A tyrosine projected from a helix of the Ribonuclease P protein component from Chloroflexota, with two other aromatic residues for neighbours and lysines and arginines nearby. This surface was the target of an 89-residue minibinder.

Target sequence: MRQPLTLTKKADYFSVYQRGKVWRGALIVVRTLPTGLGSTRYGLSVSKKVGNAVIRNRLKRLLREIMRLQVIKPGWDIVFIAQPEAAGADYHELKNSVARLLGQAQLLMNDDKTVNPRFD

Starting binder sequence: MVKLLEILSEEPMGFDAIIIKIKFTDKDGNERYAKVLGLDDDDMPGVAAVVKDSPDDPENPETAEGDEDVEDMTAQEIAEAAVEALKNQ

Predicted structure:
């Protein structure tokens, strides 16, 4: 099972925040930047203002799980920003928010062959 | 001498980040411009700066990073941290 690559450098986050297009939801904001590279990379941003370490680590785990299942077009840098309202969100709510925003950004490959709602 | 001359703009990017445009002097005394990101994140805290030849010029490859916790910093303090990172290039 192949995960999307992750953003690791501050300068790459900077580029996405500065030049990226913004897609806003109540739980998640997505910033997207075309790179022309052969792959897509993503980063998470979960501010200390969202909650304590337990809440933040839970959100990061859920979002990584969700992203493992997404089939995304190559050539993008993406940052997913958790809003404070996400602190209480469950897997299903987060997954729906992520999928909707990626769809609005036209980043999905439309290759979702399965639905596996083990956490509804 | 490398120092901050002026904050040109401050743009909050939601609740977790700020982009600050600055003017500063480089090692040779030339006035330069930079965009500064201050990011309040658990795993990626700090500042990053991208130097430009003018406020509207294309990207310049010169960058600098610092690890300061920016949560309670003012825009002035964030800009100063970015200039300090640029000095250490």
């Amino acid at each position: 099972m192949r995960q999307p690559l992750t953003l690791t450098k501050k300068a790459d986050y900077f580029s996405v925040y500065q030049r990226g297009k913004v897609w806003r939801g109540a739980l998640i904001v997505v910033r997207t930047l075309p790179t022309g590279l052969g792959s897509t990379r993503y980063g998470l941003s979960v501010s200390k203002k969202v909650g304590n370490a337990v809440i933040r680590n839970r959100l990061k785990r859920l979002l990584r799980e969700i992203m493992r299942l997404q089939v995304i077009k190559p050539g993008w840098d993406i940052v997913f920003i958790a809003q404070p309202e996400a602190a209480g969100a469950d897997y299903h709510e987060l997954k729906n928010s992520v999928a909707r925003l990626l769809g609005q950004a036209q980043l999905l490959m439309n290759d979702d062959k399965t639905v596996n709602p083990r956490f509804d | 001498m490398v120092k901050l001359l002026e904050i040109l703009s401050e743009e909050p990017m939601g609740f977790d980040a700020i982009i600050i445009k600055i003017k500063f002097t480089d090692k040779d005394g030339n006035e330069r411009y930079a965009k500064v990101l201050g990011l309040d994140d658990d795993d990626m805290p700090g500042v990053a700066a991208v130097v430009k030849d003018s406020p509207d010029d294309p990207e310049n490859p010169e960058t600098a990073e610092g690890d300061e916790d920016v949560e309670d910093m003012t825009a002035q303090e964030i800009a100063e941290a970015a200039v300090e990172a640029l000095k250490n290039q």

All structures described here were computed models, and all binding outcomes were predicted from them rather than measured.

The tyrosine, target Y17, initially met binder M13, D16, A17, L37 and L39. Each round altered the incumbent, the best design up to that point, and every change refers to a binder residue.

## Round 1: D40T

With D40T, the binder was predicted to hold the target about as before. This loop aspartate had formed a hydrogen bond to target S47 and a salt bridge with K49. Threonine kept only the hydrogen bond, suggesting that the charge was dispensable in this setting. The starting design remained the incumbent.

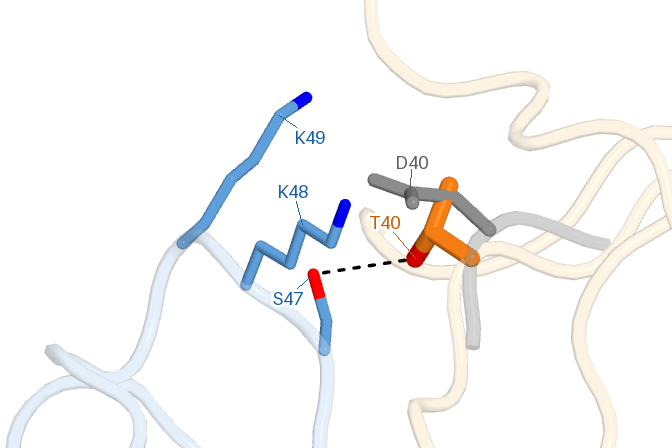
D40T is shown with the old side chain in gray, the new one in orange, and target S47, K48 and K49 in blue. These views use one predicted model apiece and draw its polar contacts as dashes; the text follows the consensus of the predictions, so the two can differ.

## Round 2: D40L

Under D40L, the modelled interaction was essentially unaffected. Leucine gave up both polar contacts and only grazed target S47 and K48. New packing elsewhere, including binder L37 against target Y13, may have compensated. The change was not kept.

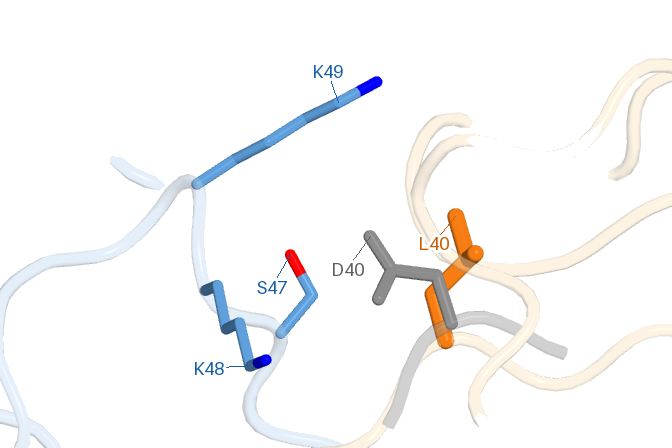
D40L is shown beside target S47, K48 and K49.

## Round 3: F15E

F15E did almost nothing to predicted binding and was set aside. The loop phenylalanine had rested against target S47, K49, V50, A82, Q83 and P84, whereas glutamate reached only P84. The contacts did not explain why losing so much packing cost so little.

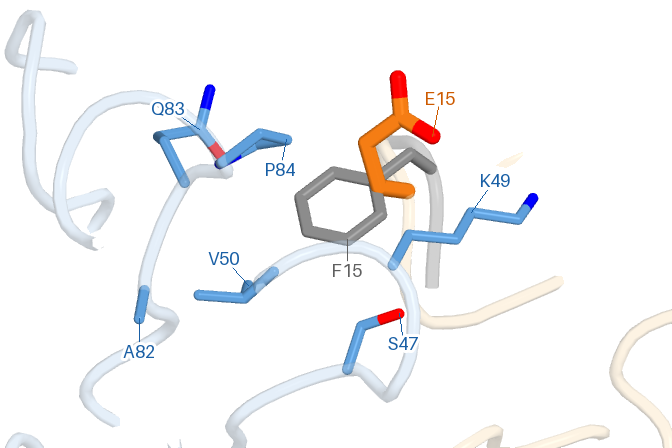
F15E is shown with target S47, K49, V50, A82, Q83 and P84.

## Round 4: L39E

Once L39E was introduced, the binder was predicted to bind more loosely. Leucine, on the third strand, had packed against target Y17, and glutamate could not be placed reliably. A carboxylate was probably costly to strip of water beside an aromatic ring. Leucine stayed.

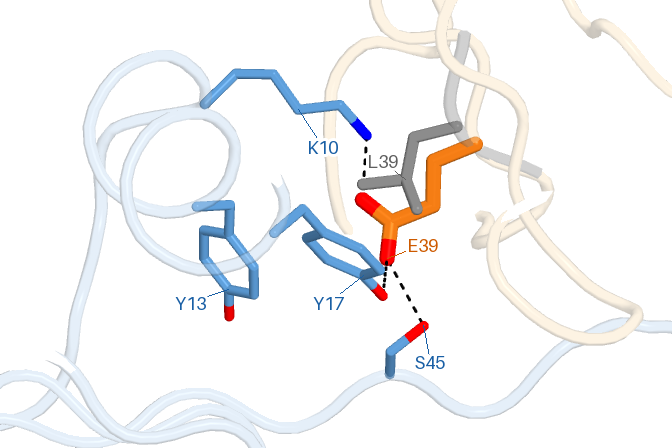
L39E is shown near target K10, Y13, Y17 and S45.

## Round 5: E65G

Under E65G, computed binding stayed about level. The fifth-strand glutamate had lain against target K10 and hydrogen-bonded to the backbone of A11, while glycine scarcely reached K10. New contacts from binder F15 and E59 may have offset the loss. The incumbent stood.

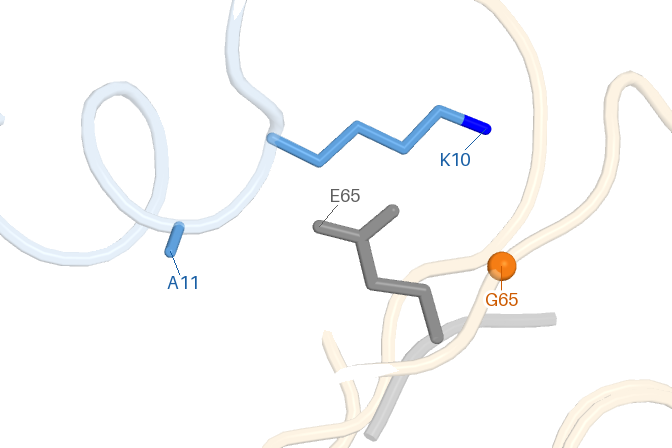
E65G is shown beside target K10 and A11.

## Round 6: L37D

L37D reduced predicted binding and was discarded. This third-strand leucine had touched target F14 and Y17, but the position of the aspartate was uncertain. As at binder position 39, the likely cause was a charge replacing hydrocarbon against the aromatic patch.

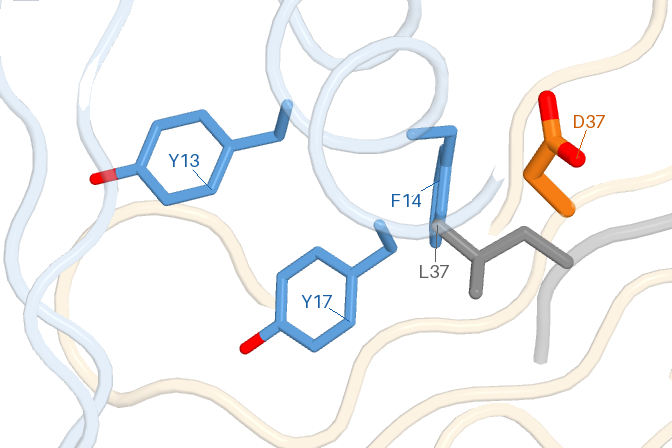
L37D is shown with target Y13, F14 and Y17.

## Round 7: D42V

With D42V in place, the binder was expected to bind much as before. The loop aspartate had formed salt bridges with target R56 and K60, and valine packed against the same residues. Their long side chains offer hydrocarbon as well as charge, which may explain the tolerance. Aspartate was retained.

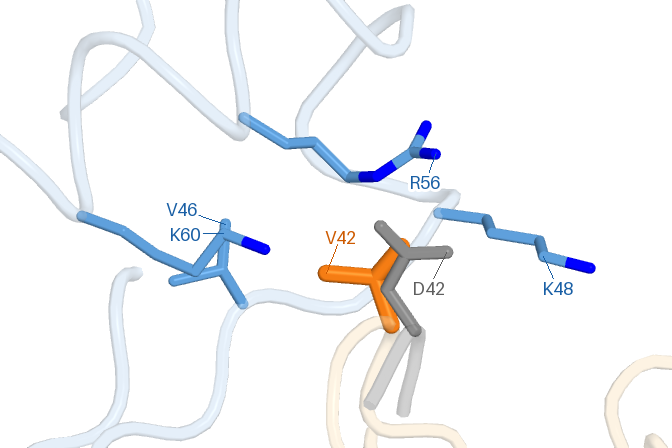
D42V is shown among target V46, K48, R56 and K60.

## Round 8: D16A

Under D16A, the predicted interaction was neither favoured nor disfavoured. This loop position exchanged hydrogen bonds to target Y17 and S45 for packing against S47. Those bonds may have offered little advantage over bonds to water. The change was not carried forward.

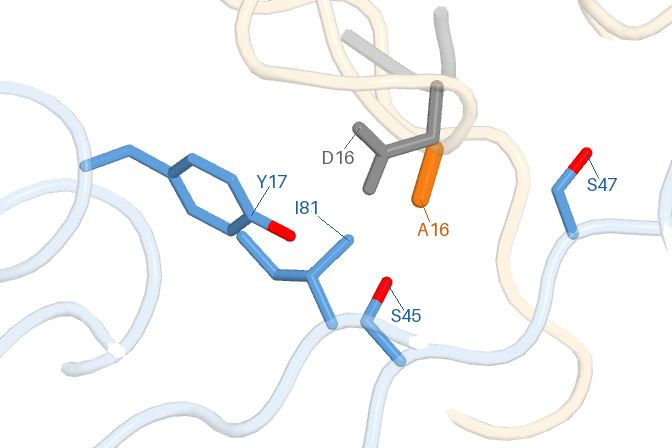
D16A is shown with target Y17, S45, S47 and I81.

## Round 9: D42N

D42N made no appreciable difference to computed binding. In place of the salt bridges, asparagine hydrogen-bonded to target K60 and the backbone of L44. A neutral polar group apparently served about as well as an acid, and the incumbent remained.

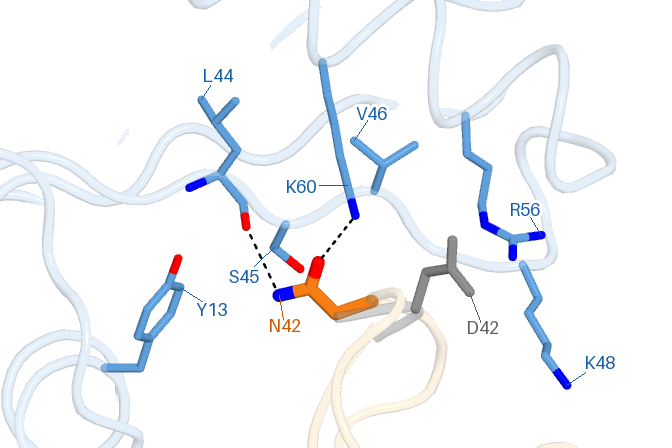
D42N is shown near target residues including L44, R56 and K60.

## Round 10: D42P

Carrying D42P, the binder had about the same predicted affinity. Proline leaned on target K48 and R56, while binder D41 took up a salt bridge with target K60. With valine, asparagine and proline all tolerated, position 42 seemed not to need its charge. The starting design stayed in place.

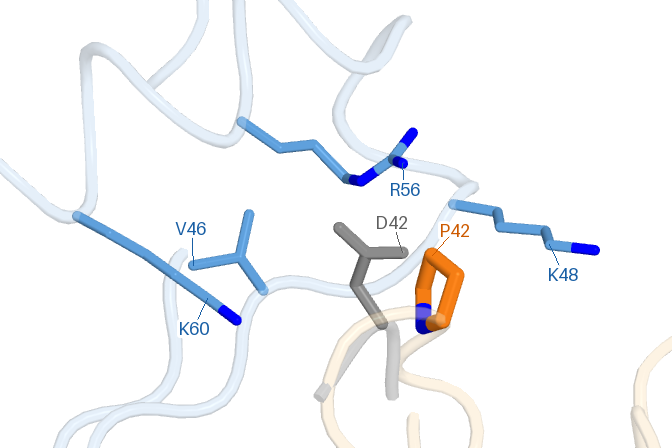
D42P is shown among target V46, K48, R56 and K60.

## Round 11: F15Y and D41E

Under F15Y and D41E together, the modelled interaction was favoured, and this variant became the incumbent. Tyrosine kept only the ring's contacts with target K49 and P84. The longer acid at loop position 41 traded a hydrogen bond to the backbone of target V46 for packing against S45 and a salt bridge with K60.

Meanwhile, binder D40 and D42 lost their bridges to target K49 and K60, respectively. Neither change was tested alone, so the gain could not be apportioned.

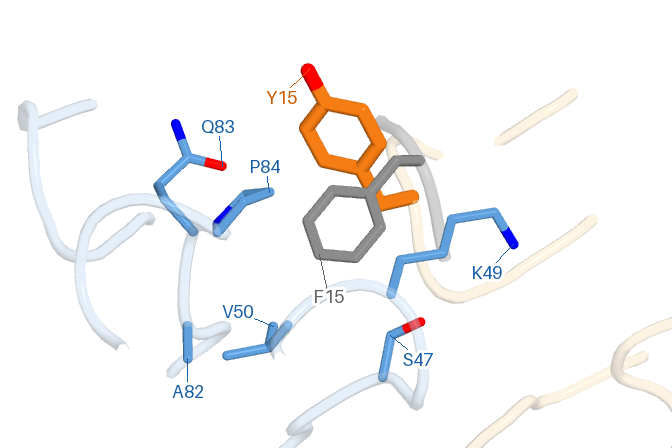
F15Y is shown with target S47, K49, V50, A82, Q83 and P84.

## Round 12: D16E and D42T

Relative to the new incumbent, D16E with D42T did essentially nothing to predicted binding. Glutamate kept the hydrogen bond to target Y17, lost the one to S45 and reached I81. Threonine gave up a salt bridge with target R56 and lay against S45. Both positions again appeared permissive, and neither change was kept.

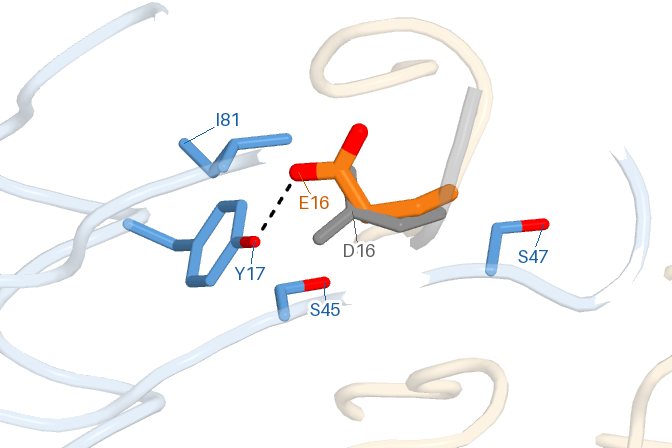
D16E is shown with target Y17, S45, S47 and I81.

## Round 13: E41S

Once E41S was made, the binder was predicted to bind more tightly, and the change was kept. Serine stayed against target S45 but lacked the bridge to K60. Elsewhere, binder Y15 gained packing against target S47 and A82 and a hydrogen bond to the A82 backbone. The smaller residue may have let the loops settle more favourably.

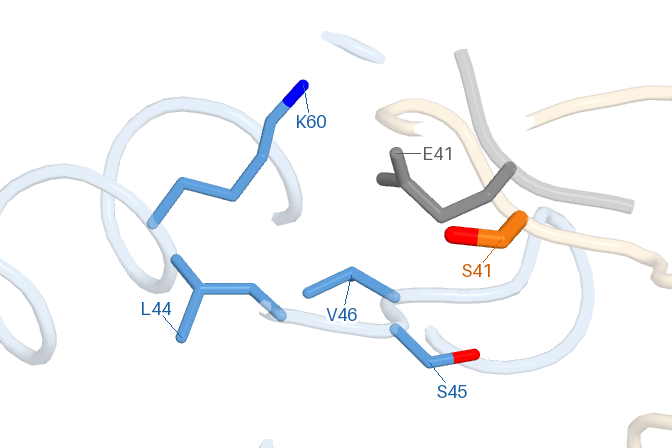
E41S is shown beside target L44, S45, V46 and K60.

## Round 14: M13F and I19V

Under M13F and I19V, the computed interaction was disfavoured. On the first strand, phenylalanine met target Y17 and R31 as methionine had. On the second, the shorter valine lost isoleucine's contact with target Q18 and found no lasting replacement. Either the lost reach or the rigid ring could have been responsible, and both changes were dropped.

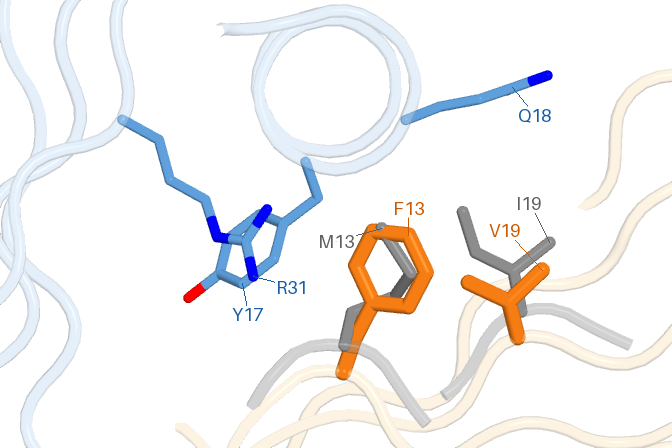
M13F and I19V are shown with target Y17, Q18 and R31.

## Round 15: D40I

D40I lowered predicted affinity and was rejected. In this incumbent, aspartate hydrogen-bonded to target S47 and again bridged to K49, whereas isoleucine merely rested against S47. Binder D42 and G66 also lost backbone hydrogen bonds to the target. Since threonine and leucine had been tolerated earlier, lost charge alone was a poor explanation; isoleucine's shape or the altered neighbouring loops may have mattered.

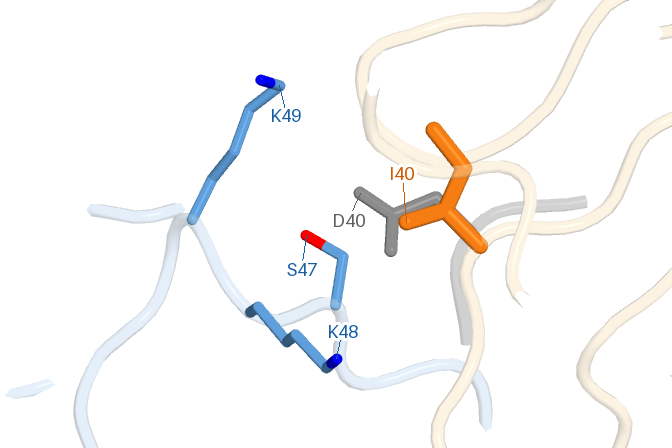
D40I is shown beside target S47, K48 and K49.

## Round 16: A48L

With A48L, the binder was expected to hold the target more tightly. Alanine, on the fourth strand, had hardly reached target K10 and F14. Leucine packed against both and against A11, probably filling spare room beside the helix. Binder I19 also gained contact with target F14. This variant became the incumbent.

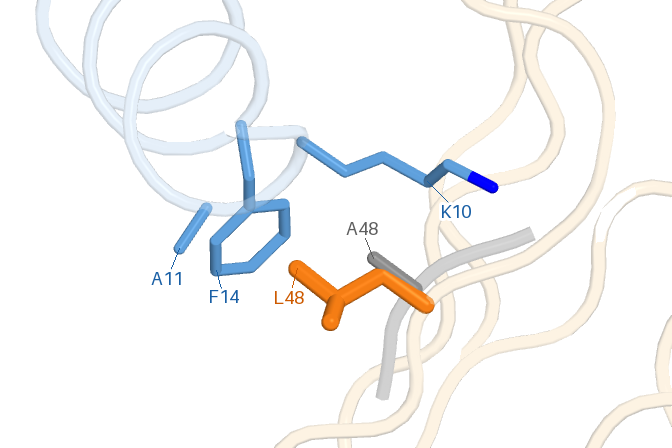
A48L is shown with target K10, A11 and F14.

## Round 17: D40P and M44Q

Under D40P and M44Q, the predicted interaction was strongly disfavoured. Proline lost aspartate's hold on target S47 and K49. The loop methionine had spanned target T8, K9, K10 and Y13, but glutamine touched only Y13. Binder Y15 also lost its contacts with target S47 and A82. A constrained backbone, reduced nonpolar packing or both could account for the decline. The pair was discarded.

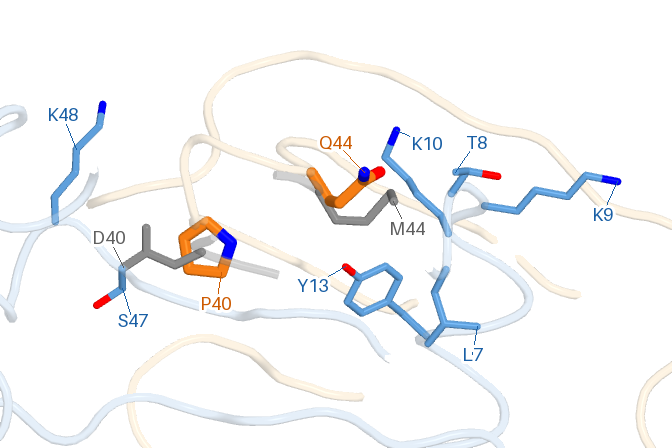
D40P and M44Q are shown with target L7, T8, K9, K10, Y13, S47 and K48.

## Round 18: L37M

L37M improved predicted binding and was adopted. In the incumbent, leucine touched only target F14, whereas methionine reached Y13, F14 and Y17. Its flexible, polarizable side chain plausibly fitted the rings more closely, without the charge that aspartate had brought here.

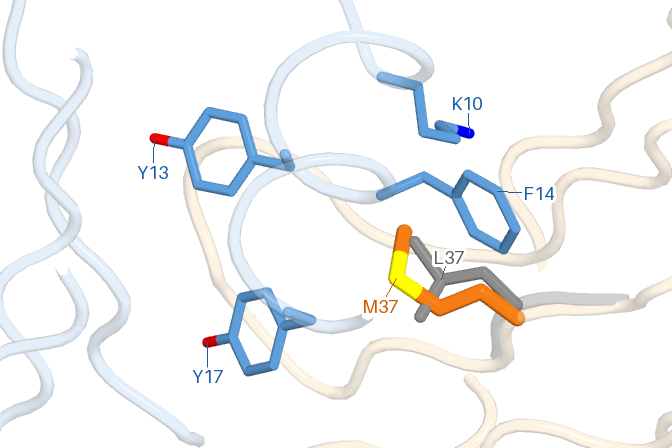
L37M is shown with target K10, Y13, F14 and Y17.

## The resulting design

The best design combined F15Y, L37M, D41S (by way of glutamate) and A48L. Its predicted binding was far better than that of the starting design, and its interface was modelled with confidence.

Final binder sequence: MVKLLEILSEEPMGYDAIIIKIKFTDKDGNERYAKVMGLDSDDMPGVLAVVKDSPDDPENPETAEGDEDVEDMTAQEIAEAAVEALKNQ

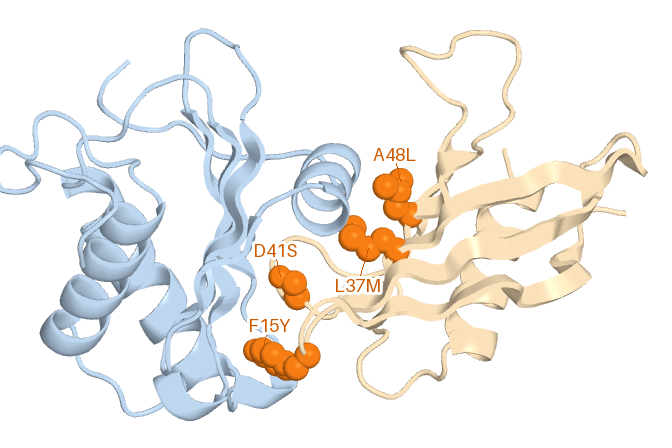
The whole complex is shown with the target in pale blue, the binder in pale orange, and side chains that differ from the start as orange spheres.

## What the target asked of a binder

The predictions favoured nonpolar side chains long enough to cover the helix bearing target Y13, F14 and Y17: methionine at binder position 37 and leucines at 39 and 48. In the loops, they favoured a small serine at 41 alongside Y15, which hydrogen-bonded to the backbone of target A82. Acids complemented the target's basic residues, although those at binder positions 42 and 65 were individually replaceable, as was D16.

The predictions argued against acids at binder positions 37 and 39, isoleucine at 40 in the later design, M13F with I19V, and especially D40P with M44Q. On the whole, they favoured close nonpolar cover of the aromatic patch more consistently than any single salt bridge.